A patch of helix, strand and loop, with greasy side chains lying beside charged ones, poses a chemical problem: a binder has to cover the nonpolar surface while replacing the hydrogen bonds that buried polar groups once made with water. Here the patch belonged to a stress-response A/B barrel domain-containing protein from leotiomyceta, and the partner was a 77-residue minibinder. All structures and effects on binding below came from a predictive model, and none was measured in a laboratory.

Target sequence: MQEDVSGDVRDRLITSSPSSPRDQQHPFTITNTRYDNLHKALVPQEEVKAICDAMLGLKEKCIQPTSQQQYVKSMVGGLENSPEGLQDGITHVFVAEFESAEDREYYLHKDPAHLAFVQEAGKVALKVRVVDFTPGAF

Starting binder: MLEIEVRYNERSGRIIIELYDPDGEELGEFHYYATPDSTPDKVIANFKEWLELFEISPSEIRRLLREARREVERILA

Predicted starting complex, target first:
């Protein structure tokens, strides 16, 4: 049984039996500003969609060089929709699942598909928050 | 006037530039993943594109870029 994770720290999702200590979220935000000569960040909707599609596509594009196999077990995402107003400017949530600390380490620091994505997302993201957890570990 | 704070997060390997309005409210955070190939020119070019997402005057953008460059040079030195 392998890891299965969804949601950020404030949203908990029911998963099948825990299988991995490694789950990762990459919040991606677009926020409206209150400054008079800075009314809002103008992010083209097409570019936002492209970034969201690229993030989800990492499940297929991230390959372990030794095995030549995909190693991201799941990648899910969506628009934040909490009615409580506690999202602190986060608009999008993505949850990645890994089977091992080694796979997460490669993803974060070495995987060229992920690193290219990080640079492209950085051009439009206004806020990024990342929290990791192991299901059931408190 | 708008203000920035530039920092390096050792845990994530990222240069982070926070943008604030005159009242001290954070308007956003720019993130740049630093690699051995990173240069101040590359960071600042990406930061400029990021600032252009906001309605900021060209003169304010130039000022913020100069301020950010000083700190980015220190971080990457």
């Amino acid at each position: 049984m392998q890891e299965d994770v969804s949601g950020d720290v404030r949203d908990r999702l029911i998963t099948s039996s825990p299988s991995s200590p490694r789950d990762q979220q990459h919040p991606f935000t677009i926020t409206n500003t209150r400054y008079d000569n800075l009314h809002k960040a103008l992010v083209p909707q097409e570019e936002v969609k492209a970034i969201c599609d690229a993030m989800l596509g990492l499940k297929e594009k991230c390959i372990q060089p030794t095995s030549q196999q995909q190693y991201v077990k799941s990648m899910v995402g969506g628009l934040e929709n909490s009615p409580e107003g506690l999202q602190d400017g986060i608009t999008h949530v993505f949850v990645a699942e890994f089977e091992s600390a080694e796979d997460r380490e490669y993803y974060l620091h070495k995987d060229p598909a992920h690193l290219a994505f990080v640079q492209e997302a950085g051009k439009v993201a206004l806020k990024v928050r990342v929290v990791d957890f192991t299901p059931g570990a408190f | 006037m708008l203000e920035i704070e530039v920092r390096y997060n050792e845990r994530s390997g990222r240069i982070i530039i926070e943008l604030y309005d005159p009242d001290g409210e954070e308007l956003g955070e720019f993130h740049y993943y630093a690699t051995p190939d990173s240069t101040p020119d590359k960071v600042i070019a990406n930061f400029k594109e990021w600032l252009e997402l906001f309605e900021i005057s060209p003169s304010e953008i130039r000022r913020l870029l100069r301020e950010a460059r000083r700190e980015v040079e220190r971080i990457l030195a």

In the starting model, binder E29, on the third strand, hydrogen-bonded backbone to backbone with target L126 and formed a salt bridge with target R129. Further along, binder Y32 and Y33 lay against target Q119 and L115. Binder W50 and L53, in the first helix, and F54 just beyond it covered target residues around V43 and L126. Every mutation was made in the binder, and each mutant was compared with the best design so far.

R11F replaced a loop arginine that grazed target H109. The predicted result was a large setback. The mutant had no reliable docked position, and so faint an original contact does not explain why. The starting design stayed.

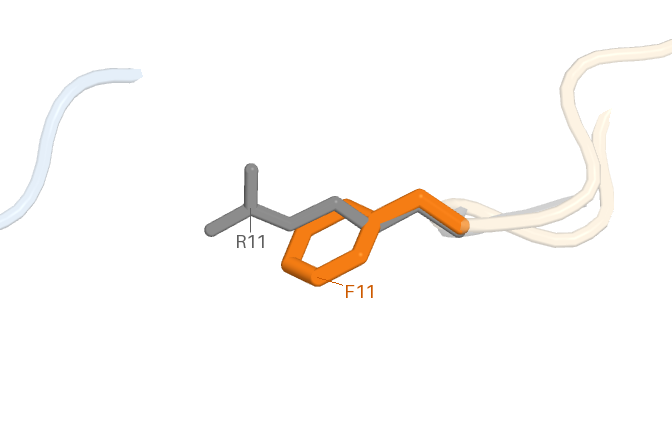
R11F laid onto the earlier pose, with no target residue near enough to draw; close-ups show old side chains in gray, new ones in orange and target residues in blue. Only one of the repeated predictions is pictured each time, with dashes for its possible hydrogen bonds; the text counts only contacts that most of the models share.

R11K, Y32R and I56V came together. Binder R11 had brushed target H109, Y32 had rested on target Q119, and I56, in a loop, had no lasting contact. With these mutations, the modelled complex seemed more loosely bound, and they were dropped. No dependable pose emerged. Trading a flat ring for a flexible, charged chain at position 32 may have cost packing, but the effects could not be separated.

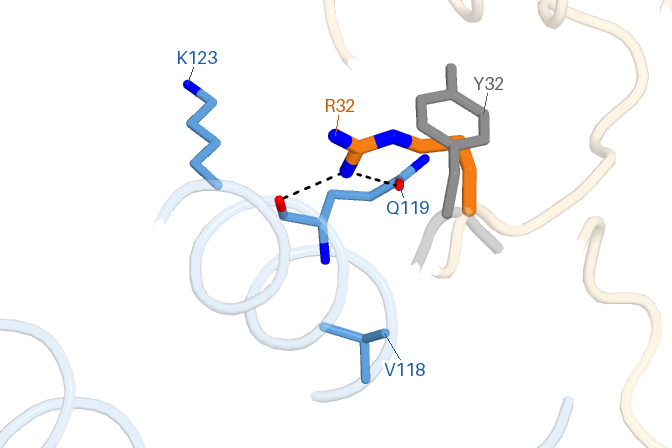
Y32R with target V118, Q119 and K123.

The next mutant combined L2F, W50Q and L53M. Binder L2, in a loop, only skimmed target L38. W50 lay on target K123 and L126 and hydrogen-bonded to the A125 backbone, while L53 touched target V43 and V124 and shared a backbone hydrogen bond with L42. Following these mutations, predicted binding was sharply reduced. The model could not place the binder with confidence, and the mutant was discarded. Losing the broad indole surface was a plausible cause, though untested on its own here.

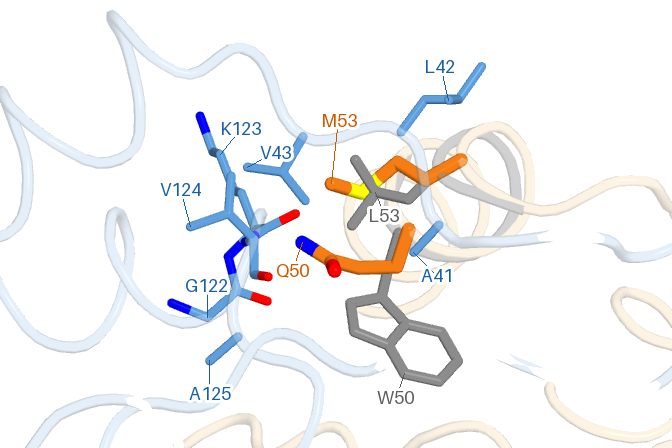
L53M and W50Q laid onto the earlier pose, with target A41, L42, V43 and G122 through A125.

P22Q changed a loop proline that had no persistent contact with the target. On evaluation, this binder was predicted to bind about as strongly as the best design so far. The pose moved, but the glutamine found no steady partner either, and it was not kept.

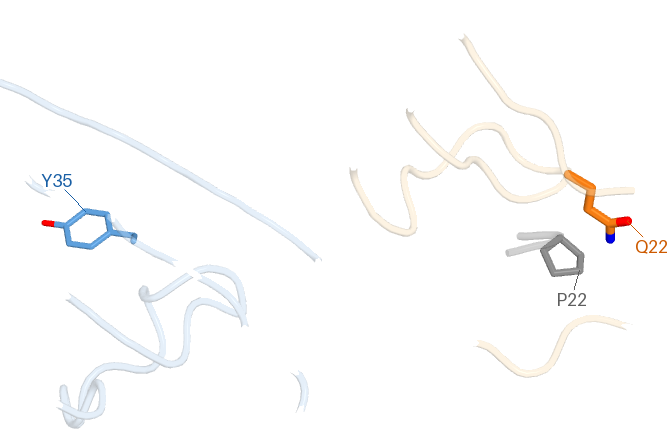
P22Q with target Y35.

L27V, E49D and F54Y were made at once. Binder L27, on the third strand, lightly touched target T33, and E49, in the first helix, lightly touched target K123. F54 sat against target A41 and L126. Binding-wise, the mutant was predicted to be severely impaired. It lacked a credible pose and was set aside. A hydroxyl may be unwelcome among the nonpolar neighbours of position 54, and aspartate supports helices less well than glutamate, but neither idea was tested alone.

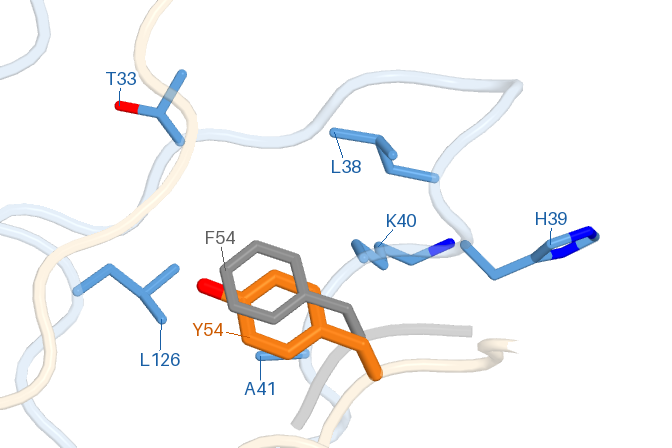
F54Y with target T33, L38 through A41, and L126.

Another mutant carried E25M, Y32R and E55V. Of the two loop glutamates, binder E25 had no regular partner and E55 skirted target L38, H39, K40 and L42. Y32 leaned on target Q119. My read of the prediction was a probable large loss in affinity. Docking was uncertain, and the starting design remained. Both mutants containing R32 had now scored poorly, which cast suspicion on it, although each carried other mutations.

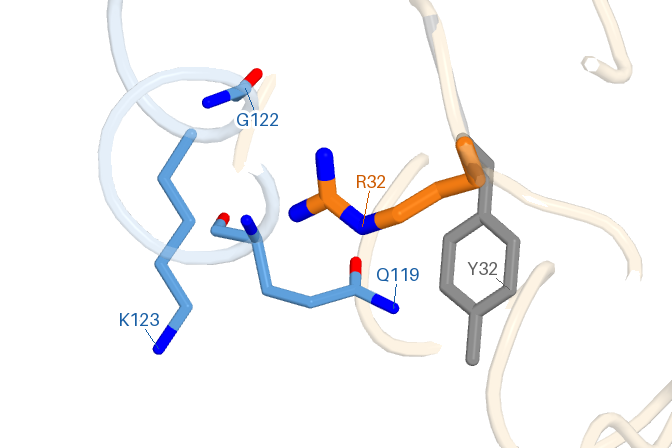
Y32R laid onto the earlier pose, with target Q119, G122 and K123.

H31Q, Y32H and N46H altered the third strand and first helix. Binder H31 had glancing contact with target G122 and V128, Y32 covered target Q119, and N46 just reached target Q119 and K123. In summary, the model predicted a major setback. There was no trustworthy pose to inspect, and none of the mutations was retained. Smaller or more polar strand side chains may have offered too little packing surface.

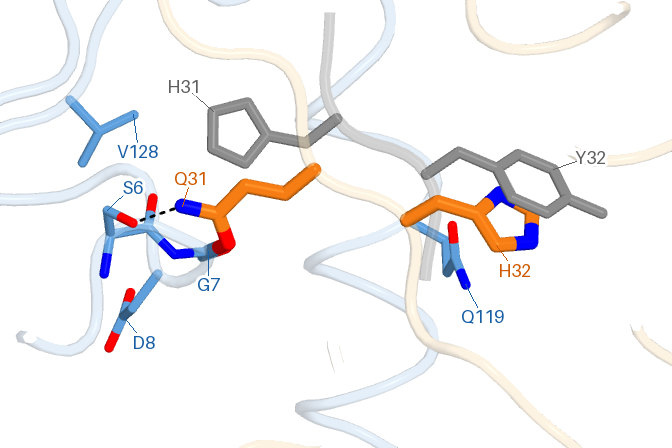
H31Q and Y32H with target S6, G7, D8, Q119 and V128.

H31F, E49Q and L53H followed. Binder H31 had grazed target G122 and V128, and E49 had grazed target K123. L53 had lain against target V43 and V124, with its backbone bonded to L42. With these mutations, the modelled complex seemed much more tightly bound, and this became the best design so far.

In the shifted pose, binder F31 packed against target V118, A121, G122 and V128, while Q49 still only brushed K123. H53 kept the backbone bond, touched target L42, V43 and E47, and hydrogen-bonded to E47. Binder F30 also settled onto target G122, and binder N46 onto target K123. Phenylalanine probably suited its nonpolar surroundings, and histidine could both pack and satisfy a carboxylate, but no single mutation could be credited.

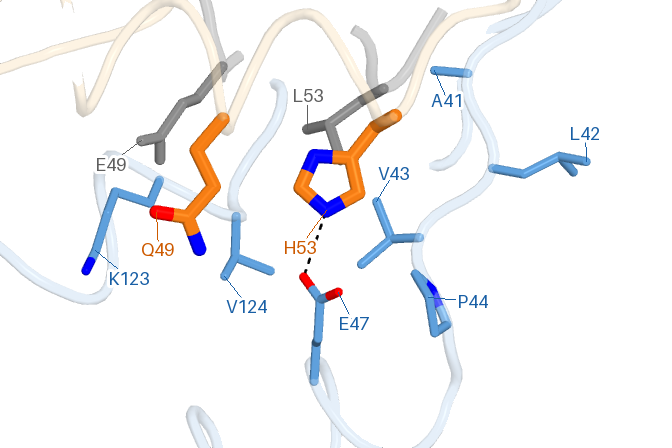
L53H and E49Q with target A41 through P44, E47, K123 and V124.

Y32N, made alone on this new background, replaced the ring resting on target Q119. Following the mutation, predicted binding was reduced, so the tyrosine stayed. The pose shifted, and the asparagine hydrogen-bonded to Q119 in place of the packing. An exposed hydrogen bond competes with water and was probably worth less than a broad ring, a reading consistent with the earlier arginine and histidine mutants.

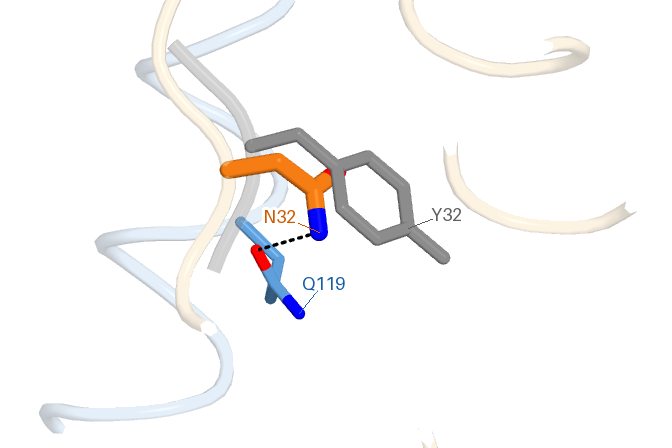
Y32N with target Q119.

A34V enlarged a third-strand residue with no steady target contact. This binder was expected to bind about as strongly as the best design so far. Valine generally suits strands, but it did not engage the target either and was not carried forward.

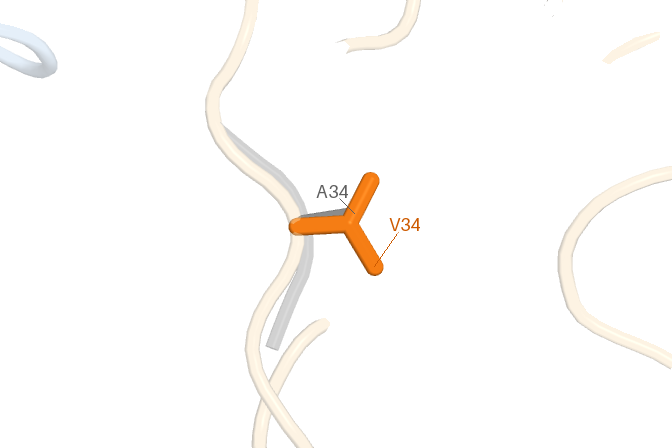
A34V, with the old binder laid onto the new pose and no target residue near enough to draw.

D21G, F54A and E55Y all fell in loops. Binder D21 had no stable contact, F54 lay on target A41 and L126, and E55 brushed target L38 and H39. For binding, the mutant was predicted to be badly impaired. It could not be docked convincingly and was dropped. Alanine would have left the nonpolar patch under F54 uncovered, although the other mutations may have contributed.

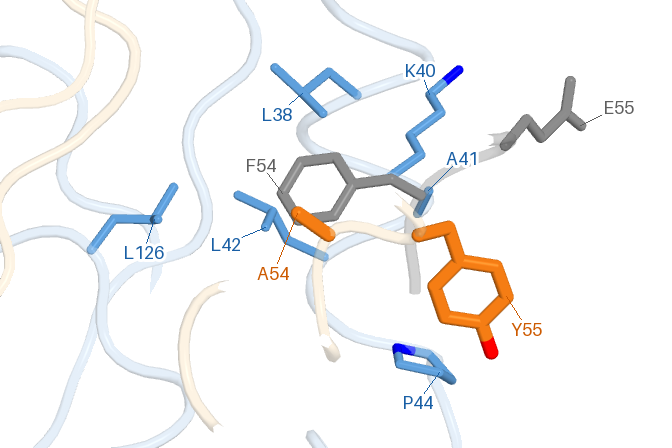
F54A and E55Y with target L38, K40, A41, L42, P44 and L126.

M1G removed the binder's first side chain, which had no consistent contact with the target. I read the prediction as probably no real difference in affinity. The pose moved, but glycine also stayed out of the interface, and methionine was retained.

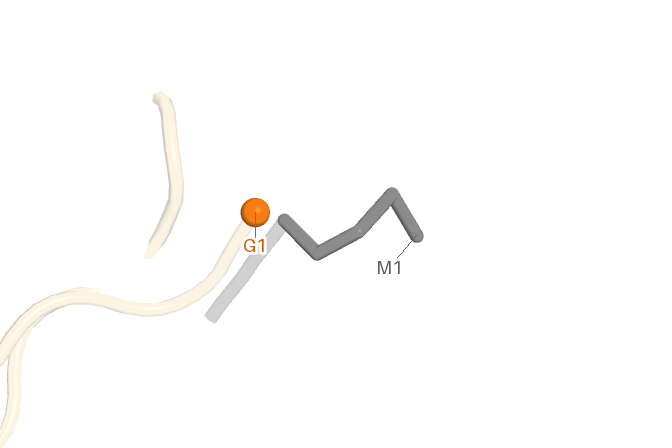
M1G, with no target residue near enough to draw.

H53F exchanged one ring for another in the first helix. The histidine had touched target L42, V43 and E47, hydrogen-bonding to the E47 side chain and, through its backbone, to L42. The computed outcome was a large setback, and H53 stayed. Phenylalanine kept the backbone bond and packed on target L42, V43, P44 and V124, but could not hydrogen-bond to E47. As the pose shifted, binder F30 came off target G122 and binder W50 lost its packing on target K123. The histidine's polar ring seemed to help hold the wider interface in register.

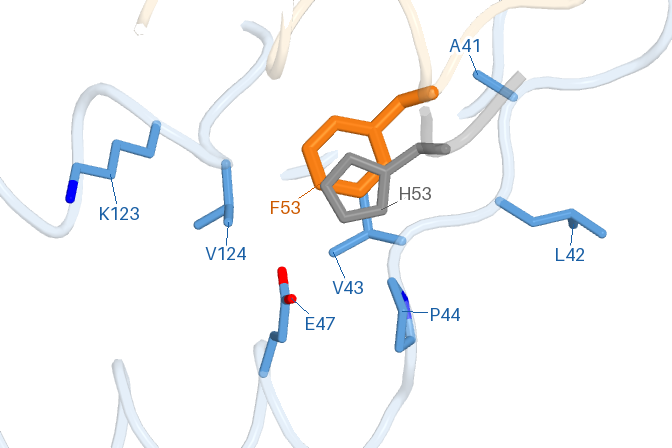
H53F with target A41 through P44, E47, K123 and V124.

R14Y changed a second-strand arginine that only just reached target V118. With this mutation, the modelled complex seemed more tightly bound, and it became the best design so far. The pose adjusted and the tyrosine packed on V118. A rigid aromatic face was probably a better partner for valine than a mobile, charged chain.

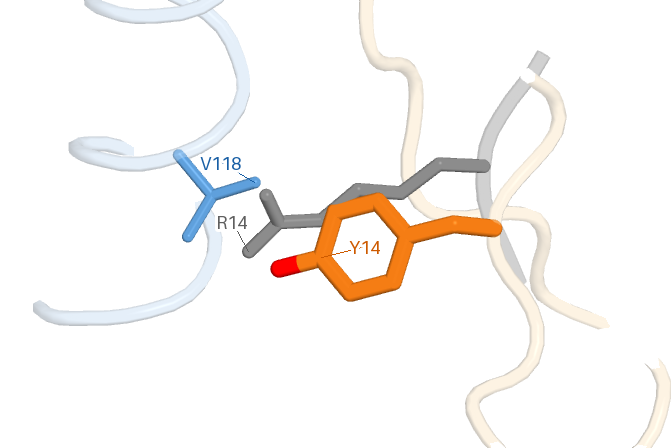
R14Y with target V118.

H53I was made on the Y14 design, in which the histidine lay against target V43 and E47 and hydrogen-bonded to E47 and the K123 backbone. Following the mutation, predicted binding was reduced, and it was not kept. Isoleucine touched target L42, V43, V124 and L126 but made neither hydrogen bond. As with phenylalanine, nonpolar contact apparently could not replace the polar anchoring.

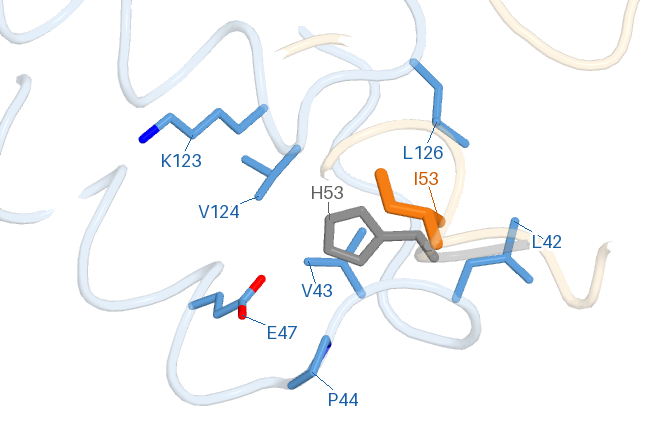
H53I with target L42, V43, P44, E47, K123, V124 and L126.

N46D added a negative charge to a helix residue that now hydrogen-bonded to target Q119 and rested on target K123. This binder was predicted to bind about as strongly as the best design so far, so asparagine remained. Aspartate preserved both contacts, and binder F54 gained contact with target A41. The similar shape seemed sufficient, with no evident benefit from a charge beside the lysine.

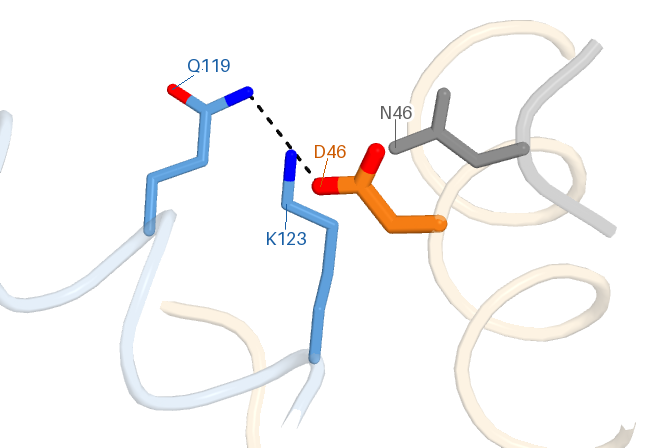
N46D with target Q119 and K123.

W50F shrank the helix residue that covered target K123 and L126 and hydrogen-bonded to the A125 backbone. In binding terms, the mutant was predicted to be greatly impaired, and tryptophan stayed. Phenylalanine reached only L126. The indole probably mattered for both its breadth and its NH donor; phenylalanine offers neither in full, and the glutamine tried earlier lacked the breadth.

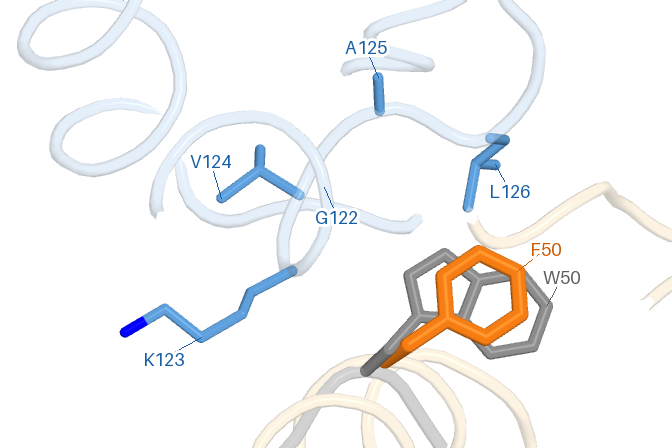
W50F with target G122 through L126.

The best design overall carried R14Y, H31F, E49Q and L53H. It was predicted to bind far better than the starting design, with a confidently modelled interface.

Final binder: MLEIEVRYNERSGYIIIELYDPDGEELGEFFYYATPDSTPDKVIANFKQWLEHFEISPSEIRRLLREARREVERILA

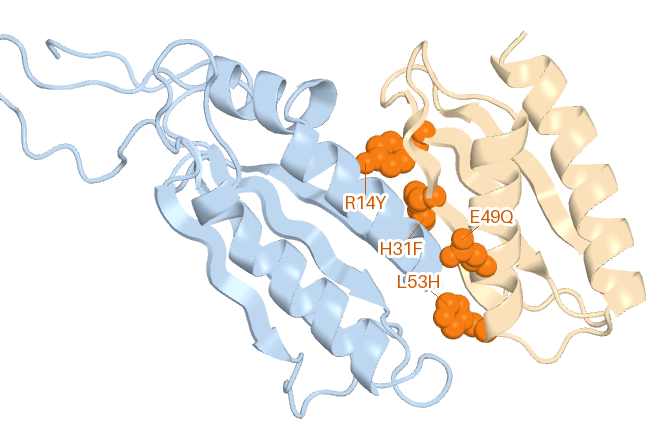
The whole final complex, with the target in pale blue, the binder in pale orange and side chains that differ from the start as orange spheres.

For this target, the predictions favored aromatic side chains along the binder's strands: Y14 on target V118, F30 on G122, F31 on V128, Y32 on Q119, and Y33 on H109 and L115. Of these, only positions 14 and 32 were tested singly. Binder E29, never mutated, kept its backbone pairing with target L126 and its salt bridge to R129.

In the binder's helix, the predictions favored rings that both pack and hydrogen-bond: tryptophan at 50 for target K123, A125 and L126, and histidine at 53 for target V43, E47 and the K123 backbone. Position 46 accepted asparagine or aspartate beside target Q119. Binder Q49 lay on target K123 and F54 on target L42 and L126, though neither was tested alone. The predictions argued against purely nonpolar residues at 53, a smaller ring at 50 and a small polar residue at 32, while single mutations away from the interface, at 1, 22 and 34, brought no expected gain.